A tryptophan sits beside a lysine in a loop of this target, a VOC domain-containing protein from Paracoccidioides. That loop, a neighbouring helix and a short stretch of strand form most of the site for a 64-residue minibinder. Every structure and outcome here is computed, and none has been checked by experiment.

Target sequence: MATQQKSIILTLPATDIAASTRFGTALGFKLGPYSDSKWNVHLEHDKSFSIFYTTHVMFSKWLPKEREIACTKAVHEMIVTISVDSNEEVDALVEKGLAAGGTRGPDMLADGGNACGVEEGVKAADHPMPHSRSVLDPDGHLFEFVCFNMEAPEGKKDEN

Starting binder: GEARIDVVPVDVDDEPFNLLFVTDLDEDGEEVAMRQAKLEPVEDPEALAELAEAKAREILAELR

In silico complex, binder last:
């Protein structure tokens, strides 16, 4: 008996749905079937993950009374992290986001990638490390793309 | 007031489409209403612009 595939759906408030759609499409999201012509666009990454960019008018109606939509230019609660298969794909996606109305986000691994026990004689740049870059969408929501660099043959898998 | 018109290329099941967005704005530039519509596939950019303009006029008439 097949199990229904679980999914994560992220609803994000947007001040300009067309701009959000342009950004999400540039990052490879595809138009999903559940957009409503008046208040959102459904963008699918794959069958397990989607974003609904939703107008402020509609998003505000879903909030508890007197709560406001957070200003993502001032405060953040969440980072959307999407893993990808190569360092080149990380960089290409960020550049596509920048070209489509995004702004550059921080390098989240810039000074924290190494365990303290290996600093002497080994620098982060001298051995394989996760590669991560980030971009902000038009409203300032923070997207991170990461390649974990799992290319090396596994020392933990049973290969015999 | 003013309206913002956008045509955004999107993919649906690996087929390209264009979404038209018509956004009605208040005096402060804040969204009052938004409507979107799929446009029929049109390869010629000038024909696409004409289709988008015709549909946008239709939508704006409904919003007012």
């Amino acid at each position: 008996m097949a199990t229904q595939q679980k999914s994560i759906i992220l609803t994000l408030p947007a001040t300009d749905i067309a701009a959000s759609t342009r950004f999400g499409t540039a990052l490879g999201f595809k138009l999903g079937p559940y957009s409503d012509s008046k208040w959102n666009v459904h963008l699918e990454h794959d069958k397990s993950f989607s974003i609904f960019y939703t107008t402020h008018v509609m998003f505000s109606k879903w909030l508890p009374k007197e709560r406001e939509i957070a200003c993502t230019k001032a405060v953040h609660e969440m980072i959307v992290t999407i893993s990808v298969d190569s360092n080149e794909e990380v960089d290409a996606l960020v550049e596509k986001g920048l070209a489509a109305g995004g702004t550059r986000g921080p390098d989240m691994l810039a000074d924290g990638g190494n365990a303290c026990g290996v600093e002497e004689g080994v620098k982060a740049a001298d051995h394989p490390m996760p590669h991560s870059r980030s971009v902000l969408d038009p409203d300032g929501h923070l997207f991170e793309f990461v390649c974990f660099n799992m290319e090396a043959p596994e020392g933990k898998k049973d290969e015999n | 007031g003013e309206a913002r018109i956008d045509v955004v290329p999107v993919d649906v099941d690996d087929e390209p489409f264009n979404l038209l967005f018509v956004t009605d704005l208040d005096e402060d530039g804040e969204e009052v209403a938004m409507r979107q519509a799929k446009l029929e596939p049109v390869e010629d950019p000038e024909a696409l612009a004409e289709l988008a303009e015709a549909k946008a006029r239709e939508i704006l008439a409904e919003l007012r």

The binder meets the site with three strands. The first runs past the target's helix to its Lys30 and Leu31, the second sets binder Phe21 against that helix, and the third follows the loop holding target Lys38 and Trp39. Each step makes substitutions in the baseline, the best binder so far.

## Step 1: Positions 19, 34 and 36

Q: What does Leu19Met/Met34Gln/Gln36Ile do?

A: Predicted binding is greatly reduced. In the baseline, Leu19 touches target Leu31, Met34 rests against target Ile17, Trp39 and Thr55, and Gln36 hydrogen-bonds to the target's backbone. The variant cannot be placed reliably, so the cause stays open.

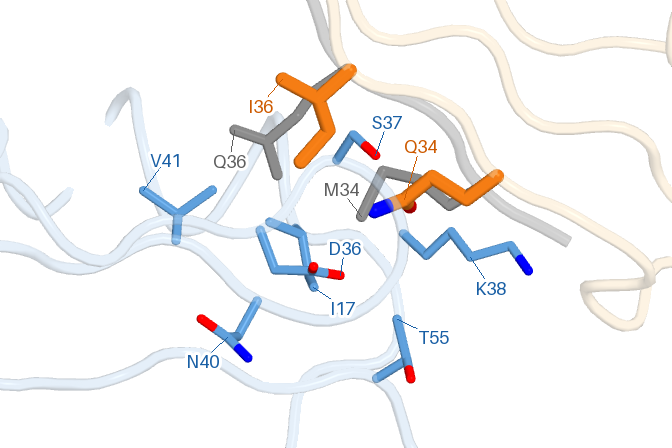
Gln36Ile/Met34Gln near target Ile17, Ser37 and Asn40, with old side chains gray, new ones orange and target residues blue. In every panel, a dashed line is a polar contact in that particular model; the text counts only contacts that most of the models share.

## Step 2: Two rings

Q: How does Val10His/Met34Tyr fare?

A: It comes out far behind in the prediction, with no dependable binding geometry. The rings may fit poorly where Val10 meets target Leu31 or where Met34 meets target Trp39.

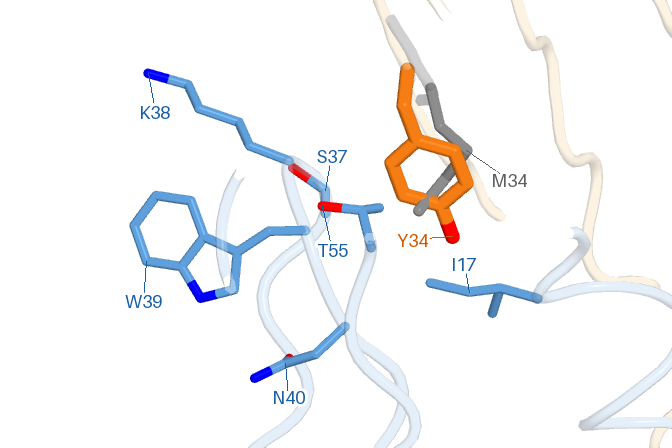
Met34Tyr beside target Ile17, Lys38 and Trp39.

## Step 3: Third-strand neighbours

Q: What follows from Met34Asn/Arg35Leu?

A: The modelled interaction gets weaker. Leu35 removes a positive charge near target Lys38, and Asn34 forms a backbone hydrogen bond with that lysine. However, methionine's packing on target Ile17, Trp39 and Thr55 disappears, as do binder Gln36's bonds to target Asp36 and Ser37. These losses probably outweigh the charge relief.

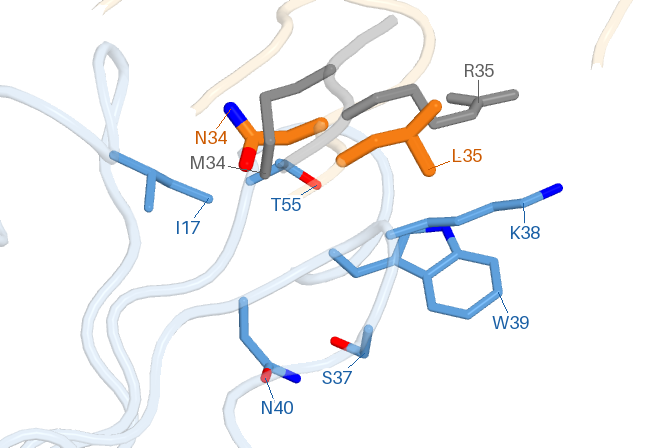
Met34Asn/Arg35Leu with target Ile17, Lys38 and Trp39.

## Step 4: Positions 4 and 31

Q: What happens with Arg4Lys/Glu31Met?

A: Predicted binding is improved, and both substitutions enter the baseline. Lys4 keeps the salt bridge to target Asp16, though not arginine's packing. Met31 lies against target Thr55 as glutamate did, and binder Met34 gains contact with target Lys38. An uncharged side chain may be easier to bury against threonine, but neither substitution is tested alone.

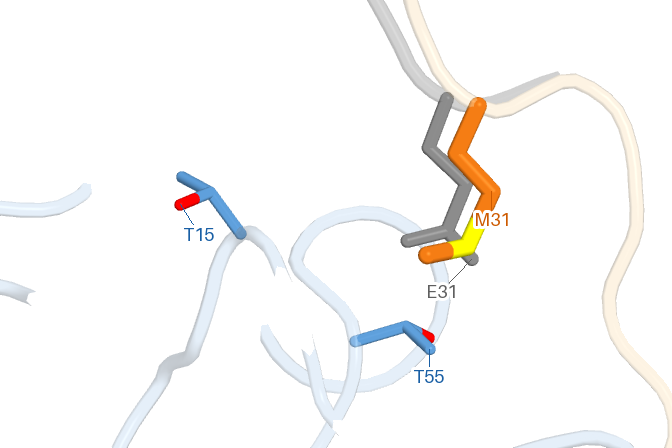
Glu31Met near target Thr15 and Thr55.

## Step 5: Branched side chains

Q: How does Met34Ile/Gln36Val compare?

A: This is a much poorer predicted binder, and its placement is uncertain. Isoleucine may lack methionine's reach toward target Ile17 and Trp39, while valine cannot reproduce glutamine's side-chain hydrogen bonds.

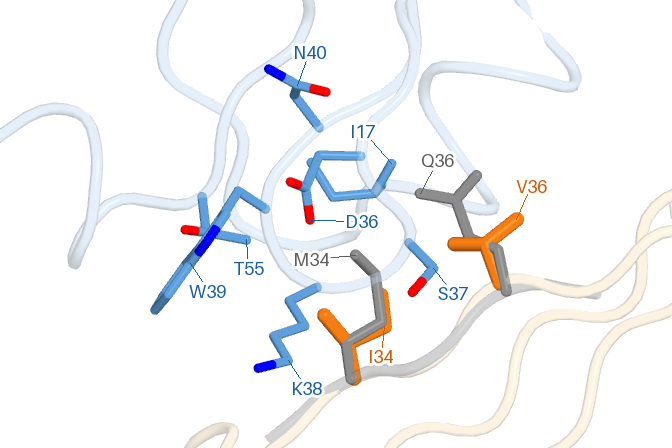
Met34Ile/Gln36Val laid onto the earlier design's pose, near target Ile17, Ser37 and Trp39.

## Step 6: Positions 6, 12 and 14

Q: What is the effect of Asp6Tyr/Val12Leu/Asp14Gln?

A: It is predicted to be very harmful, and no trustworthy complex emerges. Replacing Asp6 removes a like charge near target Asp16, but replacing Asp14 forfeits a salt bridge to target Lys30. Extra bulk against target Ala18 or Leu31 could also matter.

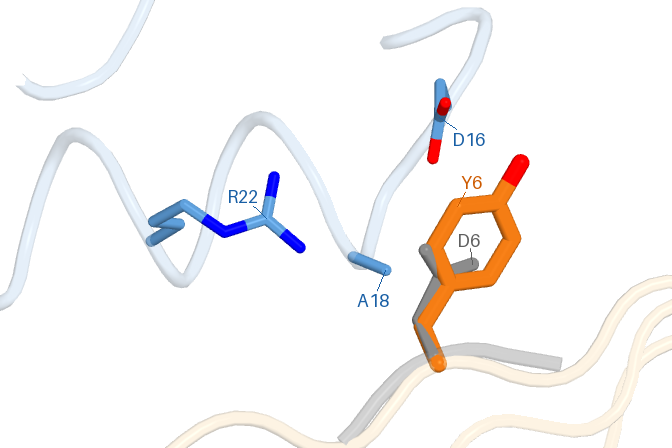
Asp6Tyr beside target Asp16, Ala18 and Arg22.

## Step 7: Two acids

Q: Where does Asp11Glu/Arg35Asp land?

A: It comes out ahead in the prediction and becomes the baseline. The longer Glu11 makes a salt bridge with target Lys30 while keeping its backbone bond to target Leu31. Asp35 turns a like-charge encounter with target Lys38 into a salt bridge and hydrogen-bonds to target Ser37. Matching the lysines with opposite charges plausibly explains the gain.

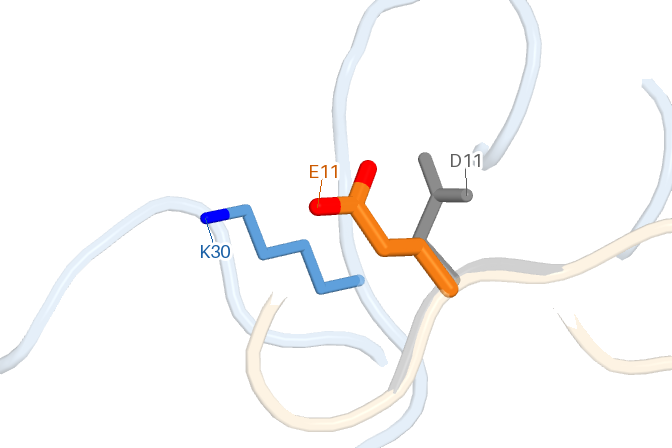
Asp11Glu next to target Lys30.

## Step 8: Similar shapes

Q: What does Lys4Arg/Val8Thr/Asp14Asn change?

A: The modelled interaction gets much weaker. Arg4 still pairs with target Asp16, but the more polar Thr8 loses target Ala18, and neutral Asn14 gives up the salt bridge to target Lys30. Similar shape evidently need not preserve a contact.

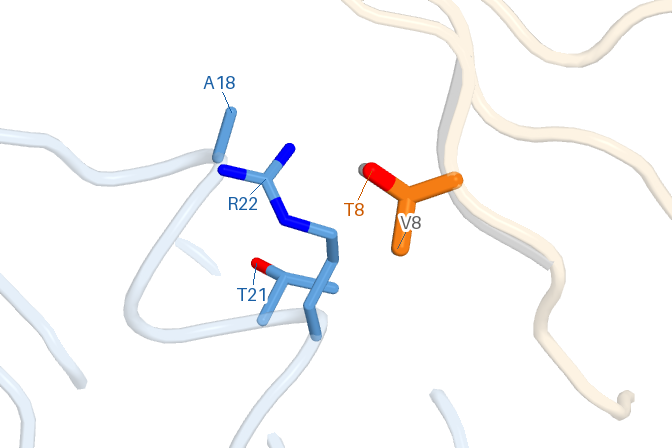
Val8Thr with target Ala18, Thr21 and Arg22.

## Step 9: Positions 11, 35 and 36

Q: How about Glu11Asp/Asp35Arg/Gln36Ser?

A: Predicted binding is reduced. Asp11 retains the salt bridge to target Lys30, so that contact does not require glutamate. Likelier causes are Arg35, again a positive charge beside target Lys38, and little Ser36, which keeps only its backbone bond to target Ser37.

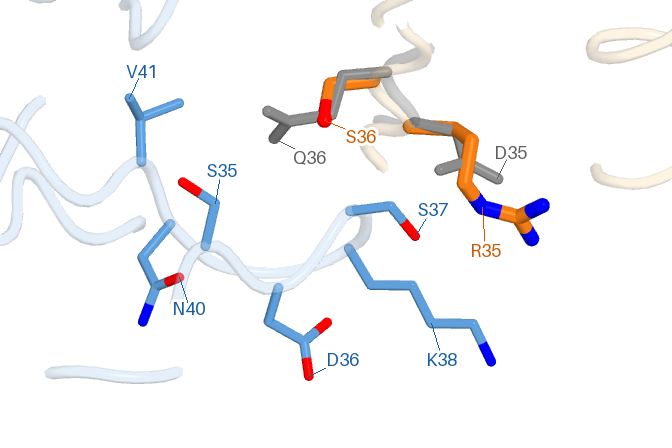
Gln36Ser/Asp35Arg near target Ser37, Lys38 and Asn40.

## Step 10: Shifting the charge

Q: What comes of Lys4Arg/Val10Lys/Asp35Asn?

A: The variant falls far behind in the prediction, without a reliable docked arrangement. Lys10 puts a charge where valine touched the target's nonpolar Leu31, and Asn35 cannot form a salt bridge with target Lys38. Either could be costly.

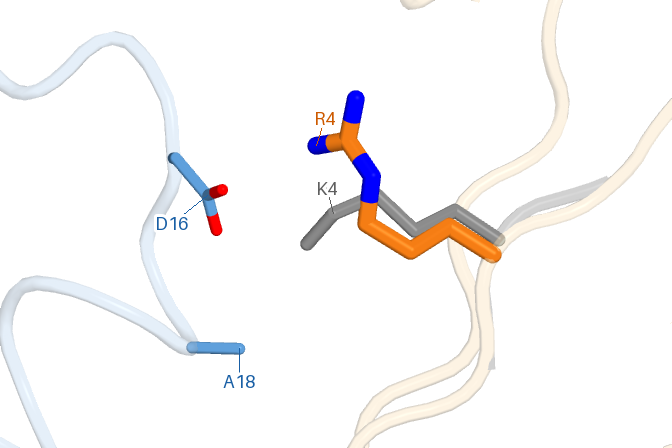
Lys4Arg laid onto the earlier design's pose, beside target Asp16 and Ala18.

## Step 11: Positions 12, 17 and 36

Q: How does Val12Gln/Phe17Trp/Gln36Phe perform?

A: It is a better predicted binder, and all three substitutions carry forward. Gln12 stays against target Leu31 and adds a hydrogen bond to the backbone of target Gly32. Phe36 trades glutamine's side-chain bonds for broader packing across target Ser35, Ser37 and Val41, preserving the backbone pairing. Position 17 has no persistent target contact before or after, and the credit cannot be divided.

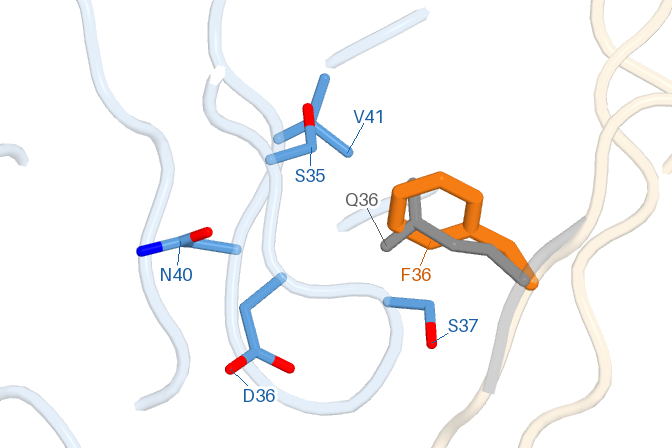
Gln36Phe among target Ser35, Ser37 and Val41.

## Step 12: Positions 12 and 36

Q: What does Gln12Met/Phe36Tyr do?

A: Predicted binding is essentially unchanged, so the baseline stays. Met12 keeps target Leu31 but loses the bond to target Gly32. Tyr36 still covers target Ser37 and Val41, and its new hydrogen bond to the backbone of target Asn40 may offset the lost pairing with that serine.

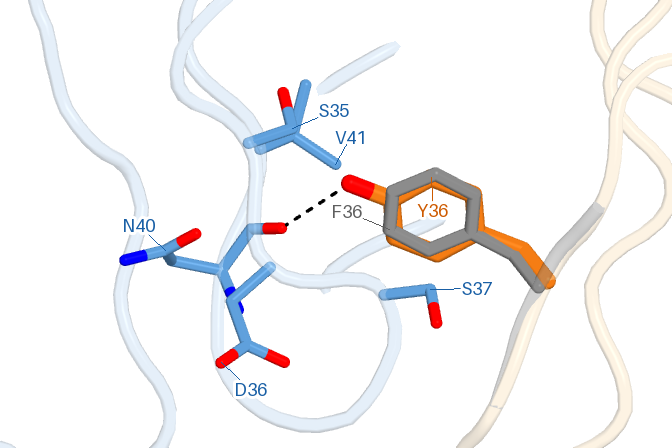
Phe36Tyr with target Ser37, Asn40 and Val41.

## Step 13: Nonpolar swaps

Q: How does Val8Ile/Phe21Met/Phe36Leu fare?

A: Predicted binding is sharply reduced. Ile8 keeps valine's helix contacts, but Met21 loses target Thr21 and Val41, and Leu36 loses target Ser35 and the backbone bond to target Ser37. Flat rings seem to cover this surface better than these aliphatic chains.

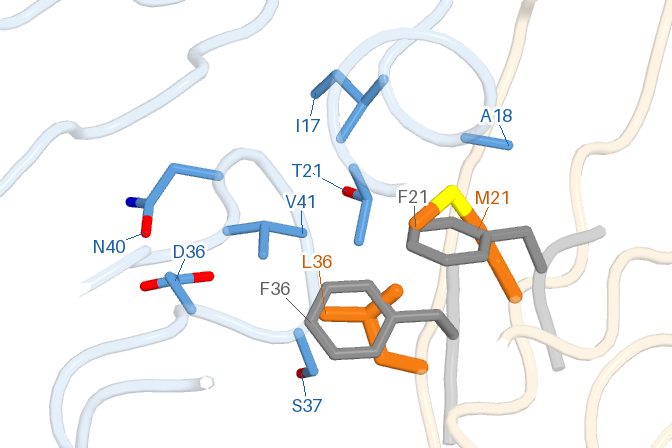
Phe36Leu/Phe21Met near target Ile17, Thr21, Ser37 and Val41.

## Step 14: Positions 10 and 21

Q: What happens with Val10Arg/Phe21Tyr?

A: The pair is predicted to be very harmful, leaving no convincing placement. Both substitutions add polarity at largely nonpolar contacts, by target Leu31 and by target Ile17 and Val41, which may be the problem.

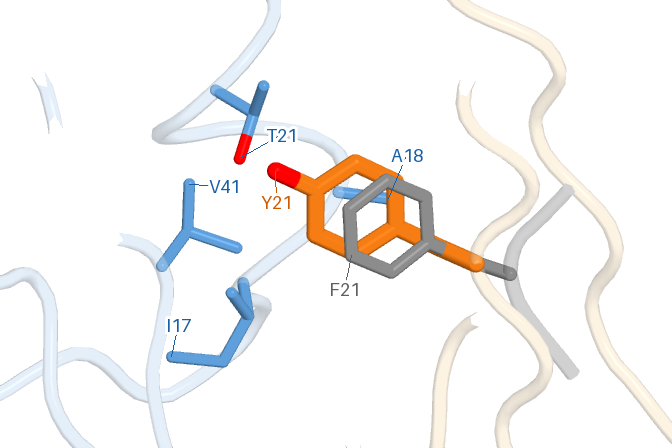
Phe21Tyr laid onto the earlier design's pose, with target Ile17, Thr21 and Val41.

## Step 15: Positions 21 and 34

Q: Where does Phe21Tyr/Met34Phe land?

A: It comes out far behind in the prediction. Tyr21 gains a hydrogen bond to target Thr21, and Phe34 touches more of the target than methionine did. Yet binder positions 21 and 36 both lose target Val41, suggesting that the added bulk disturbs the fit.

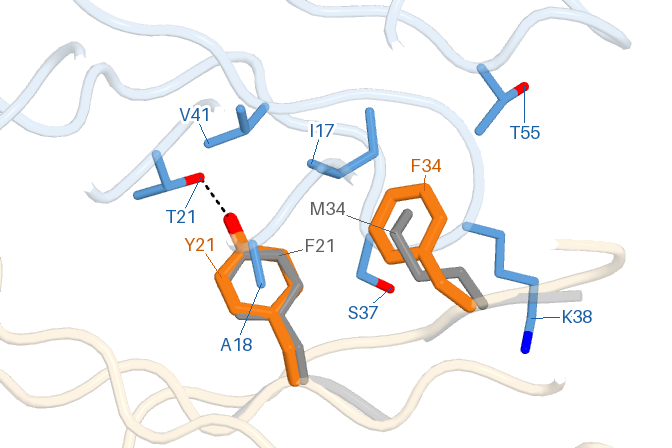
Met34Phe/Phe21Tyr among target Ile17, Thr21, Lys38 and Val41.

## Step 16: Two prolines

Q: What follows from Met31Pro/Phe36Pro?

A: The modelled interaction gets far weaker. Pro31 loses target Thr55, both prolines only graze the target, and binder Asp35 lets go of target Ser37. Proline lacks a backbone NH and suits strands poorly, which probably disrupts the pairing at position 36.

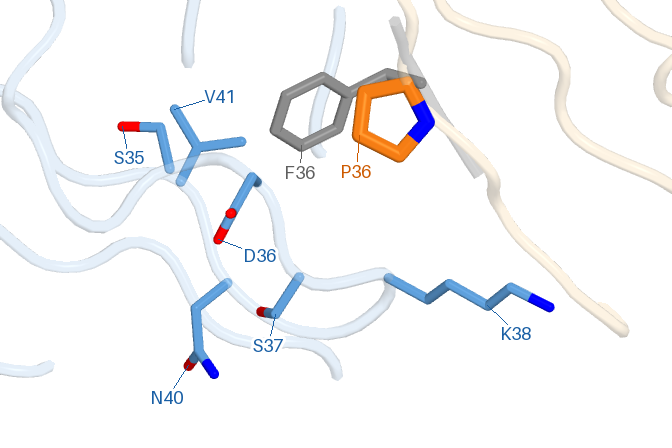
Phe36Pro near target Ser35, Ser37 and Lys38.

## Step 17: Positions 8, 21 and 35

Q: How does Val8Thr/Phe21Met/Asp35Glu compare?

A: It is a much poorer predicted binder. Thr8 loses target Ala18 and Thr21, while Met21 loses target Ile17 and Val41. Glu35, though still acidic, no longer pairs with target Lys38, and binder Phe36 loses its backbone bond to target Ser37. The damage may well be shared.

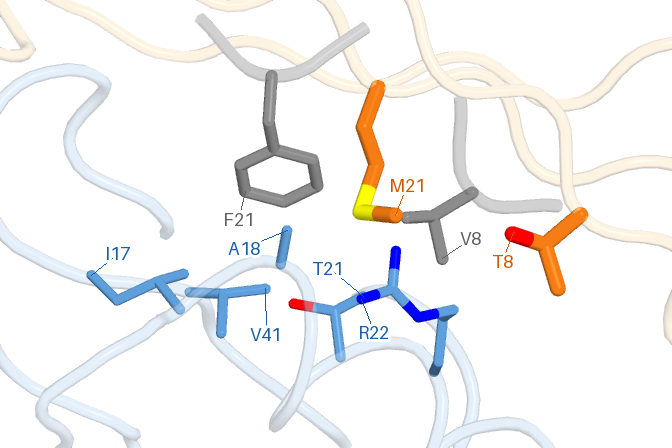
Phe21Met/Val8Thr with target Ile17, Ala18, Thr21 and Arg22.

## What the target wants

The best design is the baseline from step 11, which carries Arg4Lys/Asp11Glu/Val12Gln/Phe17Trp/Glu31Met/Arg35Asp/Gln36Phe. It is a far better predicted binder than the start, with a confidently modelled interface.

Final binder: GEAKIDVVPVEQDDEPWNLLFVTDLDEDGEMVAMDFAKLEPVEDPEALAELAEAKAREILAELR

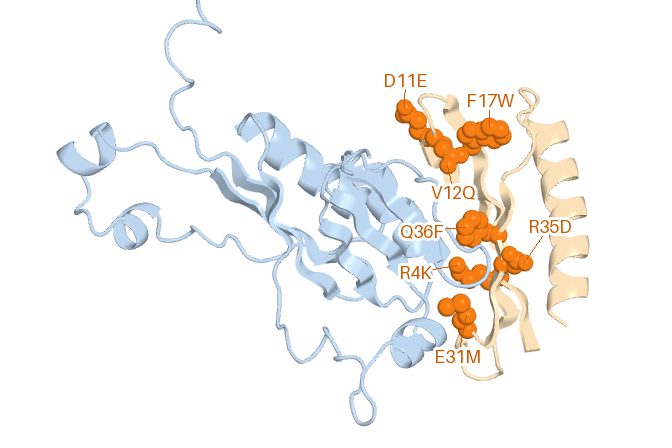
The final complex, with the target pale blue, the binder pale orange and side chains that differ from the start as orange spheres.

The predictions favor a nonpolar centre: binder Val8 and Phe21 on the target's helix, Val10 and Leu19 on target Leu31, and flexible Met34 against target Ile17 and Trp39. They also favor an aromatic ring at binder position 36 that reaches target Val41, with backbone hydrogen bonds to target Leu31 and Ser37 aligning the strands.

Around that centre, the preferred design matches charges, with Lys4 facing target Asp16, acids at 11 and 14 facing target Lys30, and Asp35 facing target Lys38.

Because substitutions come in groups, single-position rules remain inferences. Still, the predictions argue against polar side chains at binder positions 8 and 10, replacing Phe21 or Met34, removing the acids at 14 and 35, and putting serine, proline or a branched aliphatic residue at 36.